# Side-chain edits in an antibody Fv directed at a phage integrase domain

The target was the N-terminal SAM-like domain of a phage integrase from Actinomycetes, and the binder was an antibody Fv.

Target sequence: MKREAVIKKIKKEAIRQGLEFRREESTRHTRIYVGAFWSNLGRHSEIDDVTVKKFFNQFQDVLGKGWWR

Starting design: VH: QVQLVESGGGVVRPGRSLRLSCAASGFTFSKYGMNWVRQAPGKGLEWVAYITGVVNLKYYRDSVKGRFTISRDDSKNTLYLQMNSLRTEDTAVYYCARASFVVESEDFTYLVMDVWGLGTTVTVSS VL: DIVMTQSPLSLSVTPGEPASISCRSSQSLLDSNGYNYLDWYLQKPGHSPQLLIYLASNRFSGVPDRFSGSGSGTEYTLKISRVEAEDVGVYYCMQRLQGPPTFGQGTKLEIK

Backbone model:
């Protein structure tokens, strides 16, 4: 999955739920915020399906279990 | 036309319960997060609680955690605040306020409280 | 919790004169992207609060251009270029960088 598509999917769901989204760029990663929760995403342009699912699961407490499905 | 109207305030003794309601009209209620904000007599504003629109995640100020429960019924366009174990320091006018996005850019979004209700008064006294 | 401190707590202004209200935070409200997470609200006598300014300097829809906000980090200012009778009320700054959102204690604006 494209890195930017991963980020857009999180943003779209955060907005749909009435939660703030922001991203902070650095040389090594992008920090993704949904409300007060954050996690870092590496800067590789393509991300394998296992890593994508793990990353989406990190947001399950703020976006809900299985939110990306 | 967007409107929020609170009700359910009253005078109660410490340790009792009240349930506040906030009736919404003029917008798609289910799409918006909602806040409770209170104002003690002669004092400033104090945020109390927030509920998201879809997953209904709930956030509280520390002083009300475990005593207050925010909830919503989207089929009735109504926000609730169940207040248990009330204390004298909970005496205030309680406002509901709609959370609305004023910024939606690629890397940033921002919520404000754009519509407020009229308030309902809660008095906790012995 | 981030503490918001307003000054003055009360302000009396002749109609048509400027007014300035200060807000100081116990921590910086500036995020790494350069946004200042500070909003200004007005509560007119007998009314609920209304939003004036968001992100330190942006006027909310319908707010007259005589209202302006500025500042960064820990210090913020709301200015009214020419005070009108309808501007009477209590002004609150509010931070939203960290939960819980917190308000200043308010500044009462009166006409003398």
């Amino acid at each position: 999955m494209k890195r930017e598509a991963v980020i857009k999917k999180i943003k779209k769901e955060a907005i749909r739920q009435g939660l703030e989204f922001r991203r902070e760029e650095s040389t090594r990663h992008t920090r993704i915020y949904v409300g007060a929760f954050w996690s870092n995403l590496g800067r590789h342009s393509e991300i394998d399906d296992v890593t994508v699912k793990k990353f989406f699961n990190q947001f399950q407490d703020v976006l809900g279990k299985g939110w990306w499905r | 036309q967007v409107q929020l109207v609170e009700s359910g305030g009253g005078v109660v003794r410490p340790g009792r319960s009240l349930r506040l309601s906030c009736a919404a009209s003029g917008f798609t209620f289910s799409k918006y997060g909602m806040n409770w904000v209170r104002q003690a007599p002669g004092k400033g504003l104090e945020w109390v609680a927030y509920i998201t629109g879809v997953v209904n995640l709930k956030y509280y100020r520390d002083s009300v955690k475990g005593r207050f429960t925010i909830s919503r019924d989207d089929s009735k366009n109504t926000l609730y605040l169940q207040m248990n174990s009330l204390r004298t320091e909970d005496t205030a006018v309680y406002y509901c306020a709609r959370a609305s996005f004023v910024v939606e850019s690629e890397d940033f979004t921002y919520l404000v409280m754009d519509v407020w209700g009229l308030g309902t008064t809660v008095t906790v006294s012995s | 919790d981030i503490v918001m401190t307003q000054s003055p707590l009360s302000l009396s202004v002749t109609p048509g004169e400027p007014a300035s209200i200060s807000c100081r935070s116990s921590q910086s409200l500036l995020d790494s992207n350069g946004y200042n997470y500070l909003d200004w609200y007005l509560q007119k006598p007998g009314h609920s609060p209304q939003l004036l300014i968001y992100l330190a300097s942006n006027r909310f829809s319908g707010v007259p251009d005589r209202f302006s906000g500025s500042g960064s980090g820990t210090e913020y200012t709301l200015k009214i270029s020419r005070v009108e009778a309808e501007d009477v009320g209590v002004y609150y700054c509010m931070q939203r960088l960290q939960g819980p959102p917190t308000f200043g204690q308010g500044t009462k604006l009166e006409i003398k």

Binder residues are labelled HC (heavy chain) or LC (light chain) and numbered sequentially along each. All structures and effects on binding were computed rather than measured.

The site ran from a target helix bearing Lys11, Ile15, Arg16 and Gln17, through the Gly18–Glu20 loop, into the Phe21–Glu24 strand, with a second patch at Asp61–Gly64. In the starting design, CDR-H2 met the end of the helix, the loop and the second patch. CDR-H3 lay across helix and loop and formed backbone hydrogen bonds with the strand. CDR-L1 also reached the strand, while CDR-L3 contacted target Glu20.

## Round 1: HC T109V/LC N33D

Following HC T109V/LC N33D, the complex showed greatly impaired predicted binding, and both edits were dropped. HC Thr109 had rested against target Ile15 and hydrogen-bonded to the target Phe21 backbone through both main chain and side chain. LC Asn33 had bonded to the backbone of target Arg23.

The variant could not be placed reliably on the target. Valine lacks threonine's hydroxyl and aspartate lacks asparagine's amide donor, so either edit may have broken a hydrogen bond.

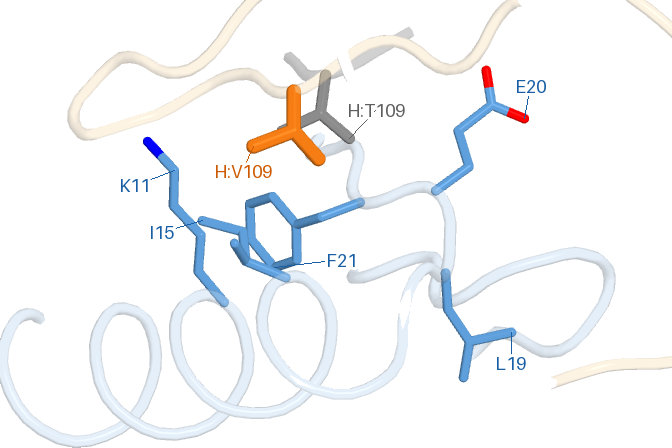
HC T109V near target Ile15 and Phe21, with the old side chain gray, the new one orange and target residues blue. Each close-up shows one of several predicted models, with close polar atoms joined by dashes; some don't hold up in repeat predictions, and the text doesn't count them.

## Round 2: HC G53V

Carrying HC G53V, the binder improved in predicted binding over the start and became the working design. Glycine had formed a backbone hydrogen bond with target Gln17. Valine kept it and added side-chain packing against the same residue, probably covering surface at the helix end that glycine had left open.

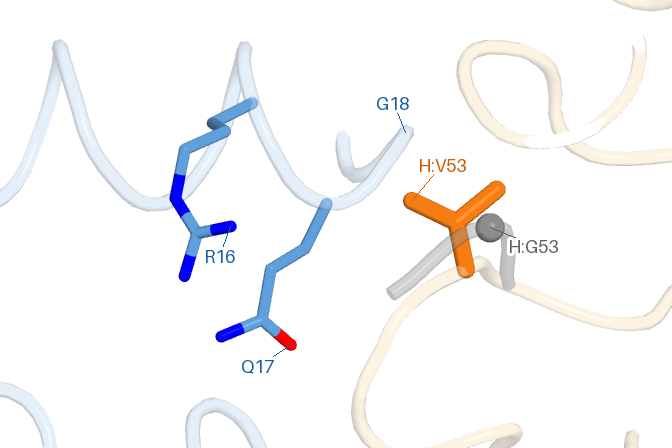
HC G53V beside target Arg16, Gln17 and Gly18.

## Round 3: LC R96A

Against the working design, LC R96A lost on predicted binding and was discarded. Arginine had formed a salt bridge with target Glu20, whereas alanine made no persistent contact. A short, neutral side chain apparently could not replace that charge pair.

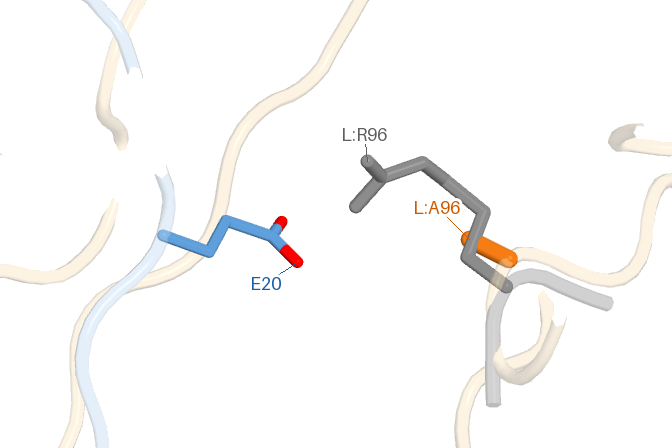
LC R96A with target Glu20.

## Round 4: LC R96N

Judged against the working design, the LC R96N variant's modelled hold was looser, so arginine stayed. The salt bridge to target Glu20 gave way to a glancing contact. Together with alanine, this suggested that the position needed reach, positive charge or both, and that polarity alone was insufficient.

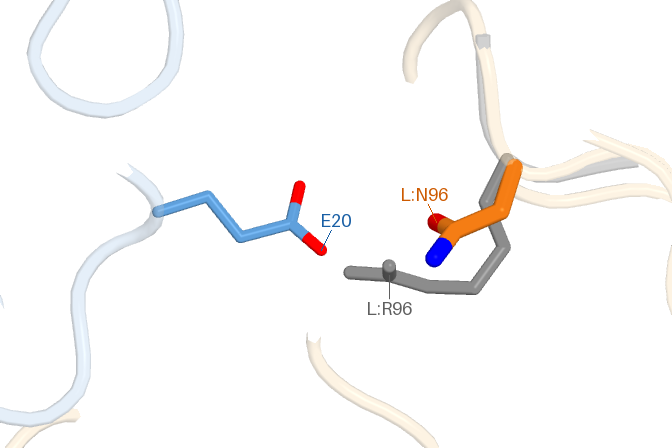
LC R96N with target Glu20.

## Round 5: HC E106D/LC Y35N

Next to the working design, the HC E106D/LC Y35N variant was predicted to bind better, and both edits were carried forward. HC Glu106 had only grazed target Lys11, Phe21 and Arg23, while aspartate formed a salt bridge with Lys11. The shorter side chain may have positioned the same charge more favorably.

Neither tyrosine nor asparagine at LC 35 touched the target consistently. The new bridge was thus a plausible explanation, but the edits were never tested separately.

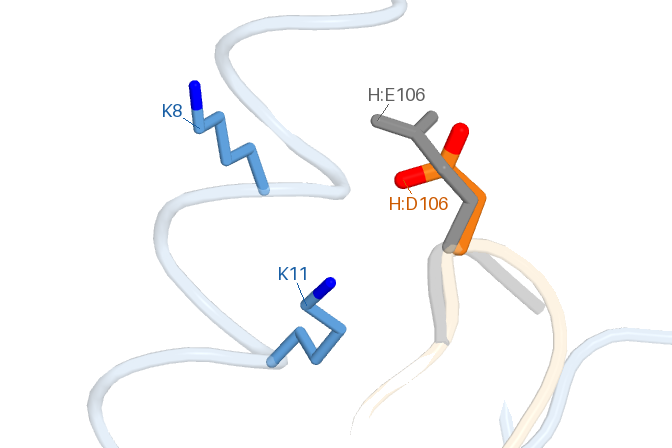
HC E106D near target Lys8 and Lys11.

## Round 6: HC V55L

Our model estimated that HC V55L boosted binding, and it joined the working design. Valine had been lying against target Leu63; leucine retained that contact and also reached target Gly64. Its extra carbon presumably extended nonpolar packing across the second patch.

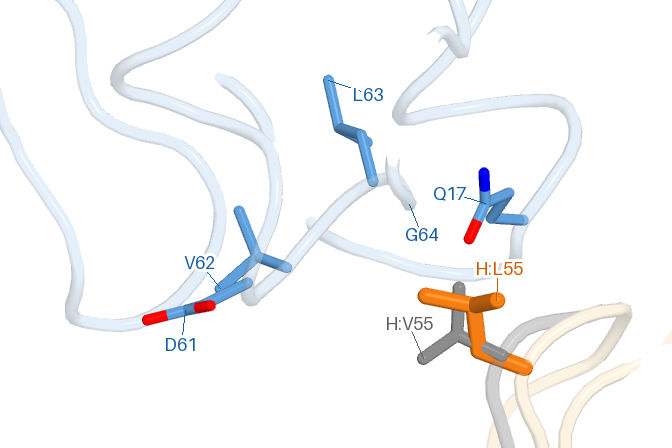
HC V55L beside target Gln17 and Asp61–Gly64.

## Round 7: HC Y110H

Following HC Y110H, predicted binding was severely impaired, and tyrosine was retained. HC Tyr110 had merely brushed target Glu20, yet the histidine variant yielded no dependable binding geometry. Direct contacts did not explain the loss; the larger ring may have supported the shape of CDR-H3.

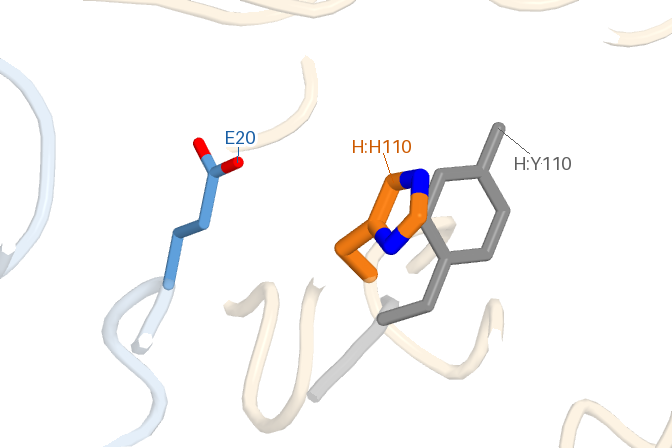
HC Y110H near target Glu20.

## Round 8: HC L55M

Carrying HC L55M, the binder was essentially unchanged in predicted binding, and the working design kept leucine. Methionine met target Leu63 and Gly64 as leucine had, suggesting that another nonpolar side chain of sufficient length could serve.

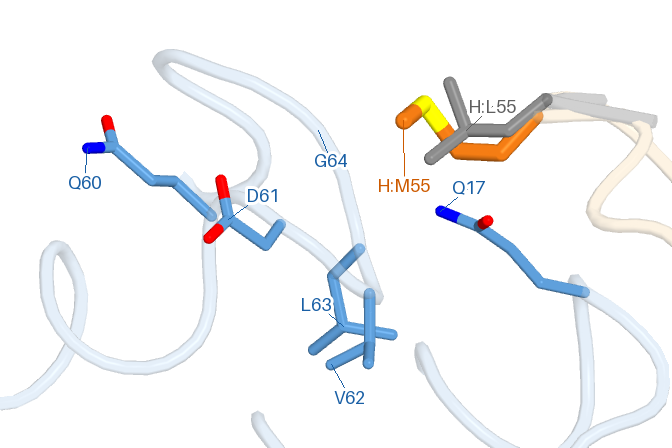
HC L55M beside target Gln17 and Gln60–Gly64.

## Round 9: LC R96A

Against the updated working design, LC R96A again lost on predicted binding and was rejected. Alanine gave up the salt bridge to target Glu20 and made no lasting contact in return. The intervening edits had evidently not made that pairing dispensable.

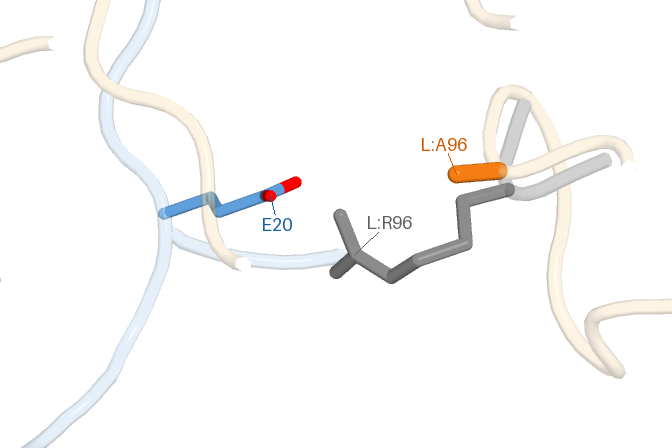
LC R96A beside target Glu20.

## Round 10: HC L55D

Judged against the working design, the HC L55D variant's computed hold was far looser, and leucine remained. Packing against target Leu63 and Gly64 disappeared with nothing stable in its place. Aspartate resembles leucine in shape, but its charge is costly to withdraw from water and probably suited this nonpolar spot poorly.

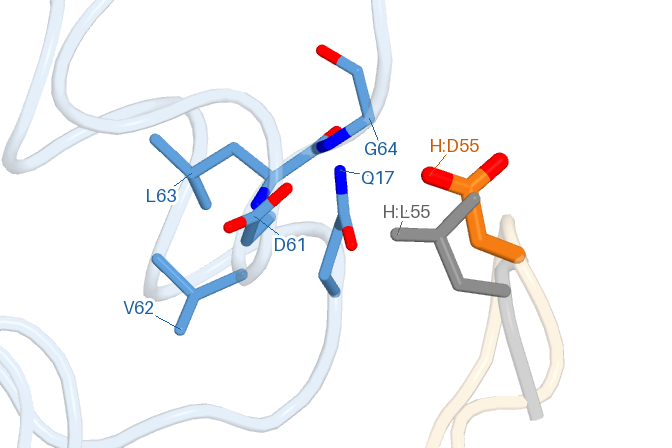
HC L55D near target Gln17 and Asp61–Gly64.

## Round 11: HC V54L

Next to the working design, the HC V54L variant was predicted to bind worse and was set aside. Valine had contacted target Gln17, and leucine touched target Arg16 as well, so the contacts did not account for the decline. The compact, β-branched valine may have fitted the CDR-H2 loop with less strain.

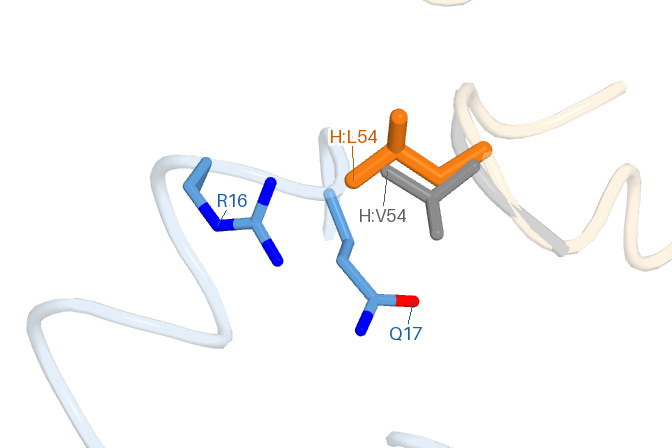
HC V54L beside target Arg16 and Gln17.

## Round 12: HC L111R

Our model estimated that HC L111R sharply diminished binding, and it was not adopted. Arginine preserved leucine's backbone hydrogen bond and packing with target Glu20 and even added a salt bridge to it, leaving the loss unexplained by contacts. Since LC Arg96 already paired with that glutamate, a second arginine may have brought crowding or repulsion.

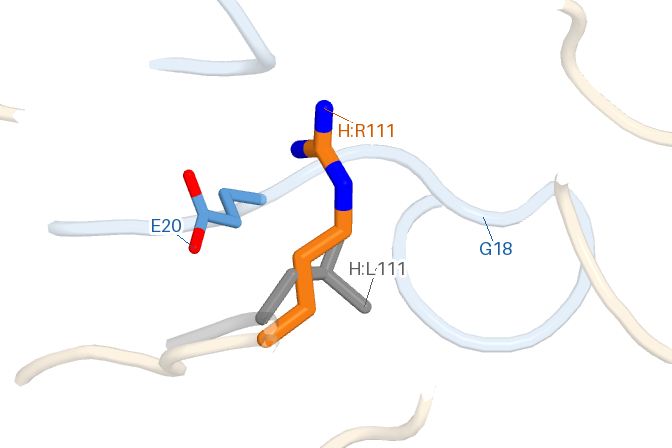
HC L111R near target Gly18 and Glu20.

## Round 13: HC Y50L

Following HC Y50L, the complex showed impaired predicted binding, so tyrosine stayed. Its hydrogen bond to the target Gly18 backbone was lost, and leucine found no regular contact. The backbone bond between HC Val53 and target Gln17 also disappeared, suggesting that tyrosine had helped seat CDR-H2. A salt bridge gained between LC Asp31 and target Arg22 did not compensate.

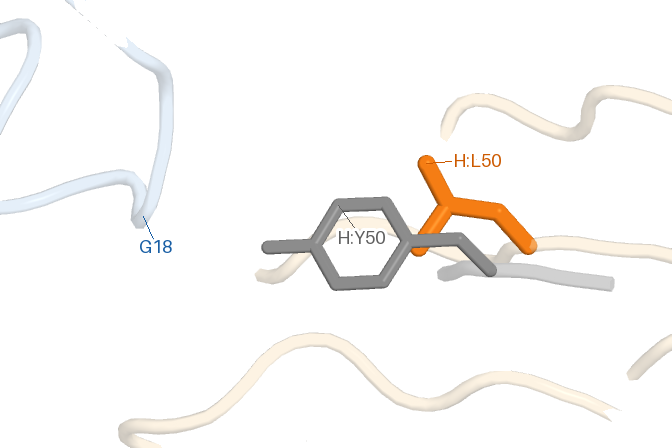
HC Y50L near target Gly18.

## Round 14: HC L55V/E104P

Carrying HC L55V/E104P, the binder was heavily impaired in predicted binding, and neither edit was kept. Valine still touched target Leu63 but no longer Gly64, and proline lost the packing of HC Glu104 against target Ile15. Target Lys11 lost its salt bridge with HC Asp106, and its backbone hydrogen-bond partner shifted from HC Ser105 to Asp106. HC Leu57 gained contact with target Leu19.

Reversing round 6 presumably explained part of the decline. Proline, which constrains the backbone, may have added to it by reshaping CDR-H3.

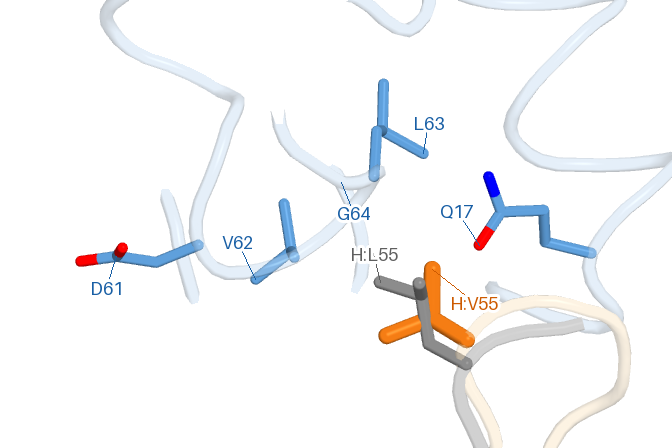
HC L55V beside target Gln17 and Asp61–Gly64.

## Round 15: HC L57I

Against the working design, HC L57I lost on predicted binding and was dropped. Both isomers lay against target Val62, so the contacts offered no explanation. Branching nearer the backbone may have worsened the fit.

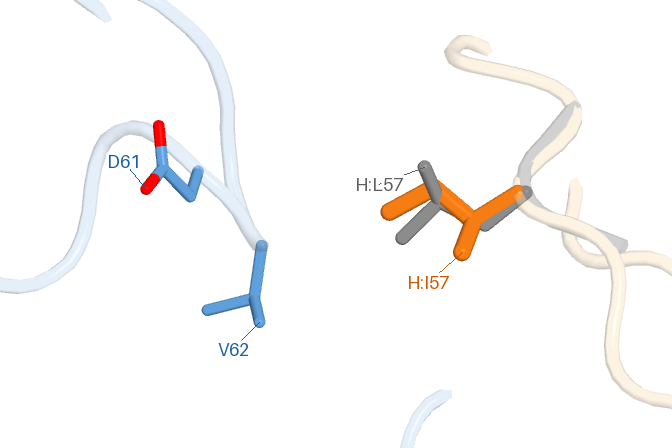
HC L57I beside target Asp61 and Val62.

## Round 16: HC V53Q

Judged against the working design, the HC V53Q variant's modelled hold was about equally firm, and valine was retained. Glutamine still packed against target Gln17 but exchanged the backbone bond there for a hydrogen bond to the target Arg16 backbone. Both it and HC Val54 gained packing against that arginine, while HC Leu55 lost target Gly64. Gains and losses appeared to cancel.

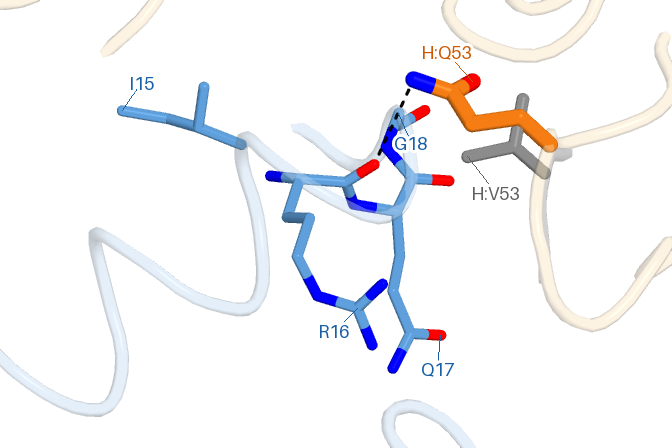
HC V53Q beside target Ile15–Gly18.

## The resulting design

The best design carried HC G53V/V55L/E106D and LC Y35N. It was predicted to bind far better than the start, with a confidently modelled interface.

Final design: VH: QVQLVESGGGVVRPGRSLRLSCAASGFTFSKYGMNWVRQAPGKGLEWVAYITVVLNLKYYRDSVKGRFTISRDDSKNTLYLQMNSLRTEDTAVYYCARASFVVESDDFTYLVMDVWGLGTTVTVSS VL: DIVMTQSPLSLSVTPGEPASISCRSSQSLLDSNGNNYLDWYLQKPGHSPQLLIYLASNRFSGVPDRFSGSGSGTEYTLKISRVEAEDVGVYYCMQRLQGPPTFGQGTKLEIK

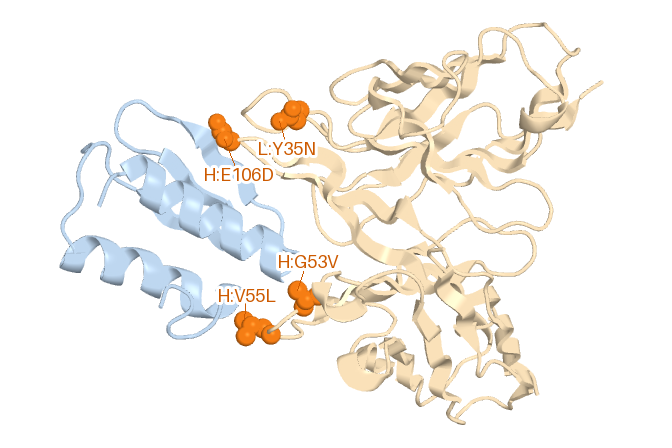
The final complex, with the target pale blue, the binder pale orange and side chains differing from the start as orange spheres.

## What the predictions favored

In CDR-H2, the predictions favored closely matched packing: valine or glutamine over glycine at HC 53 and valine at HC 54 against target Gln17, leucine or methionine at HC 55 against target Leu63 and Gly64, and leucine at HC 57 against target Val62. HC Tyr50 supplied a hydrogen bond to the target loop.

Among charged contacts, they favored LC Arg96 opposite target Glu20 and, though tested only alongside LC Y35N, HC Asp106 opposite target Lys11. They also favored keeping HC Tyr110 and Leu111 and, on evidence from paired edits, HC Glu104 and the strand-bonding HC Thr109 and LC Asn33.

The predictions argued against an acid at HC 55, a short neutral residue at LC 96, arginine at HC 111 and probably proline at HC 104. Even conservative swaps at HC 54 and 57 were unfavorable, and an added contact did not by itself ensure better predicted binding.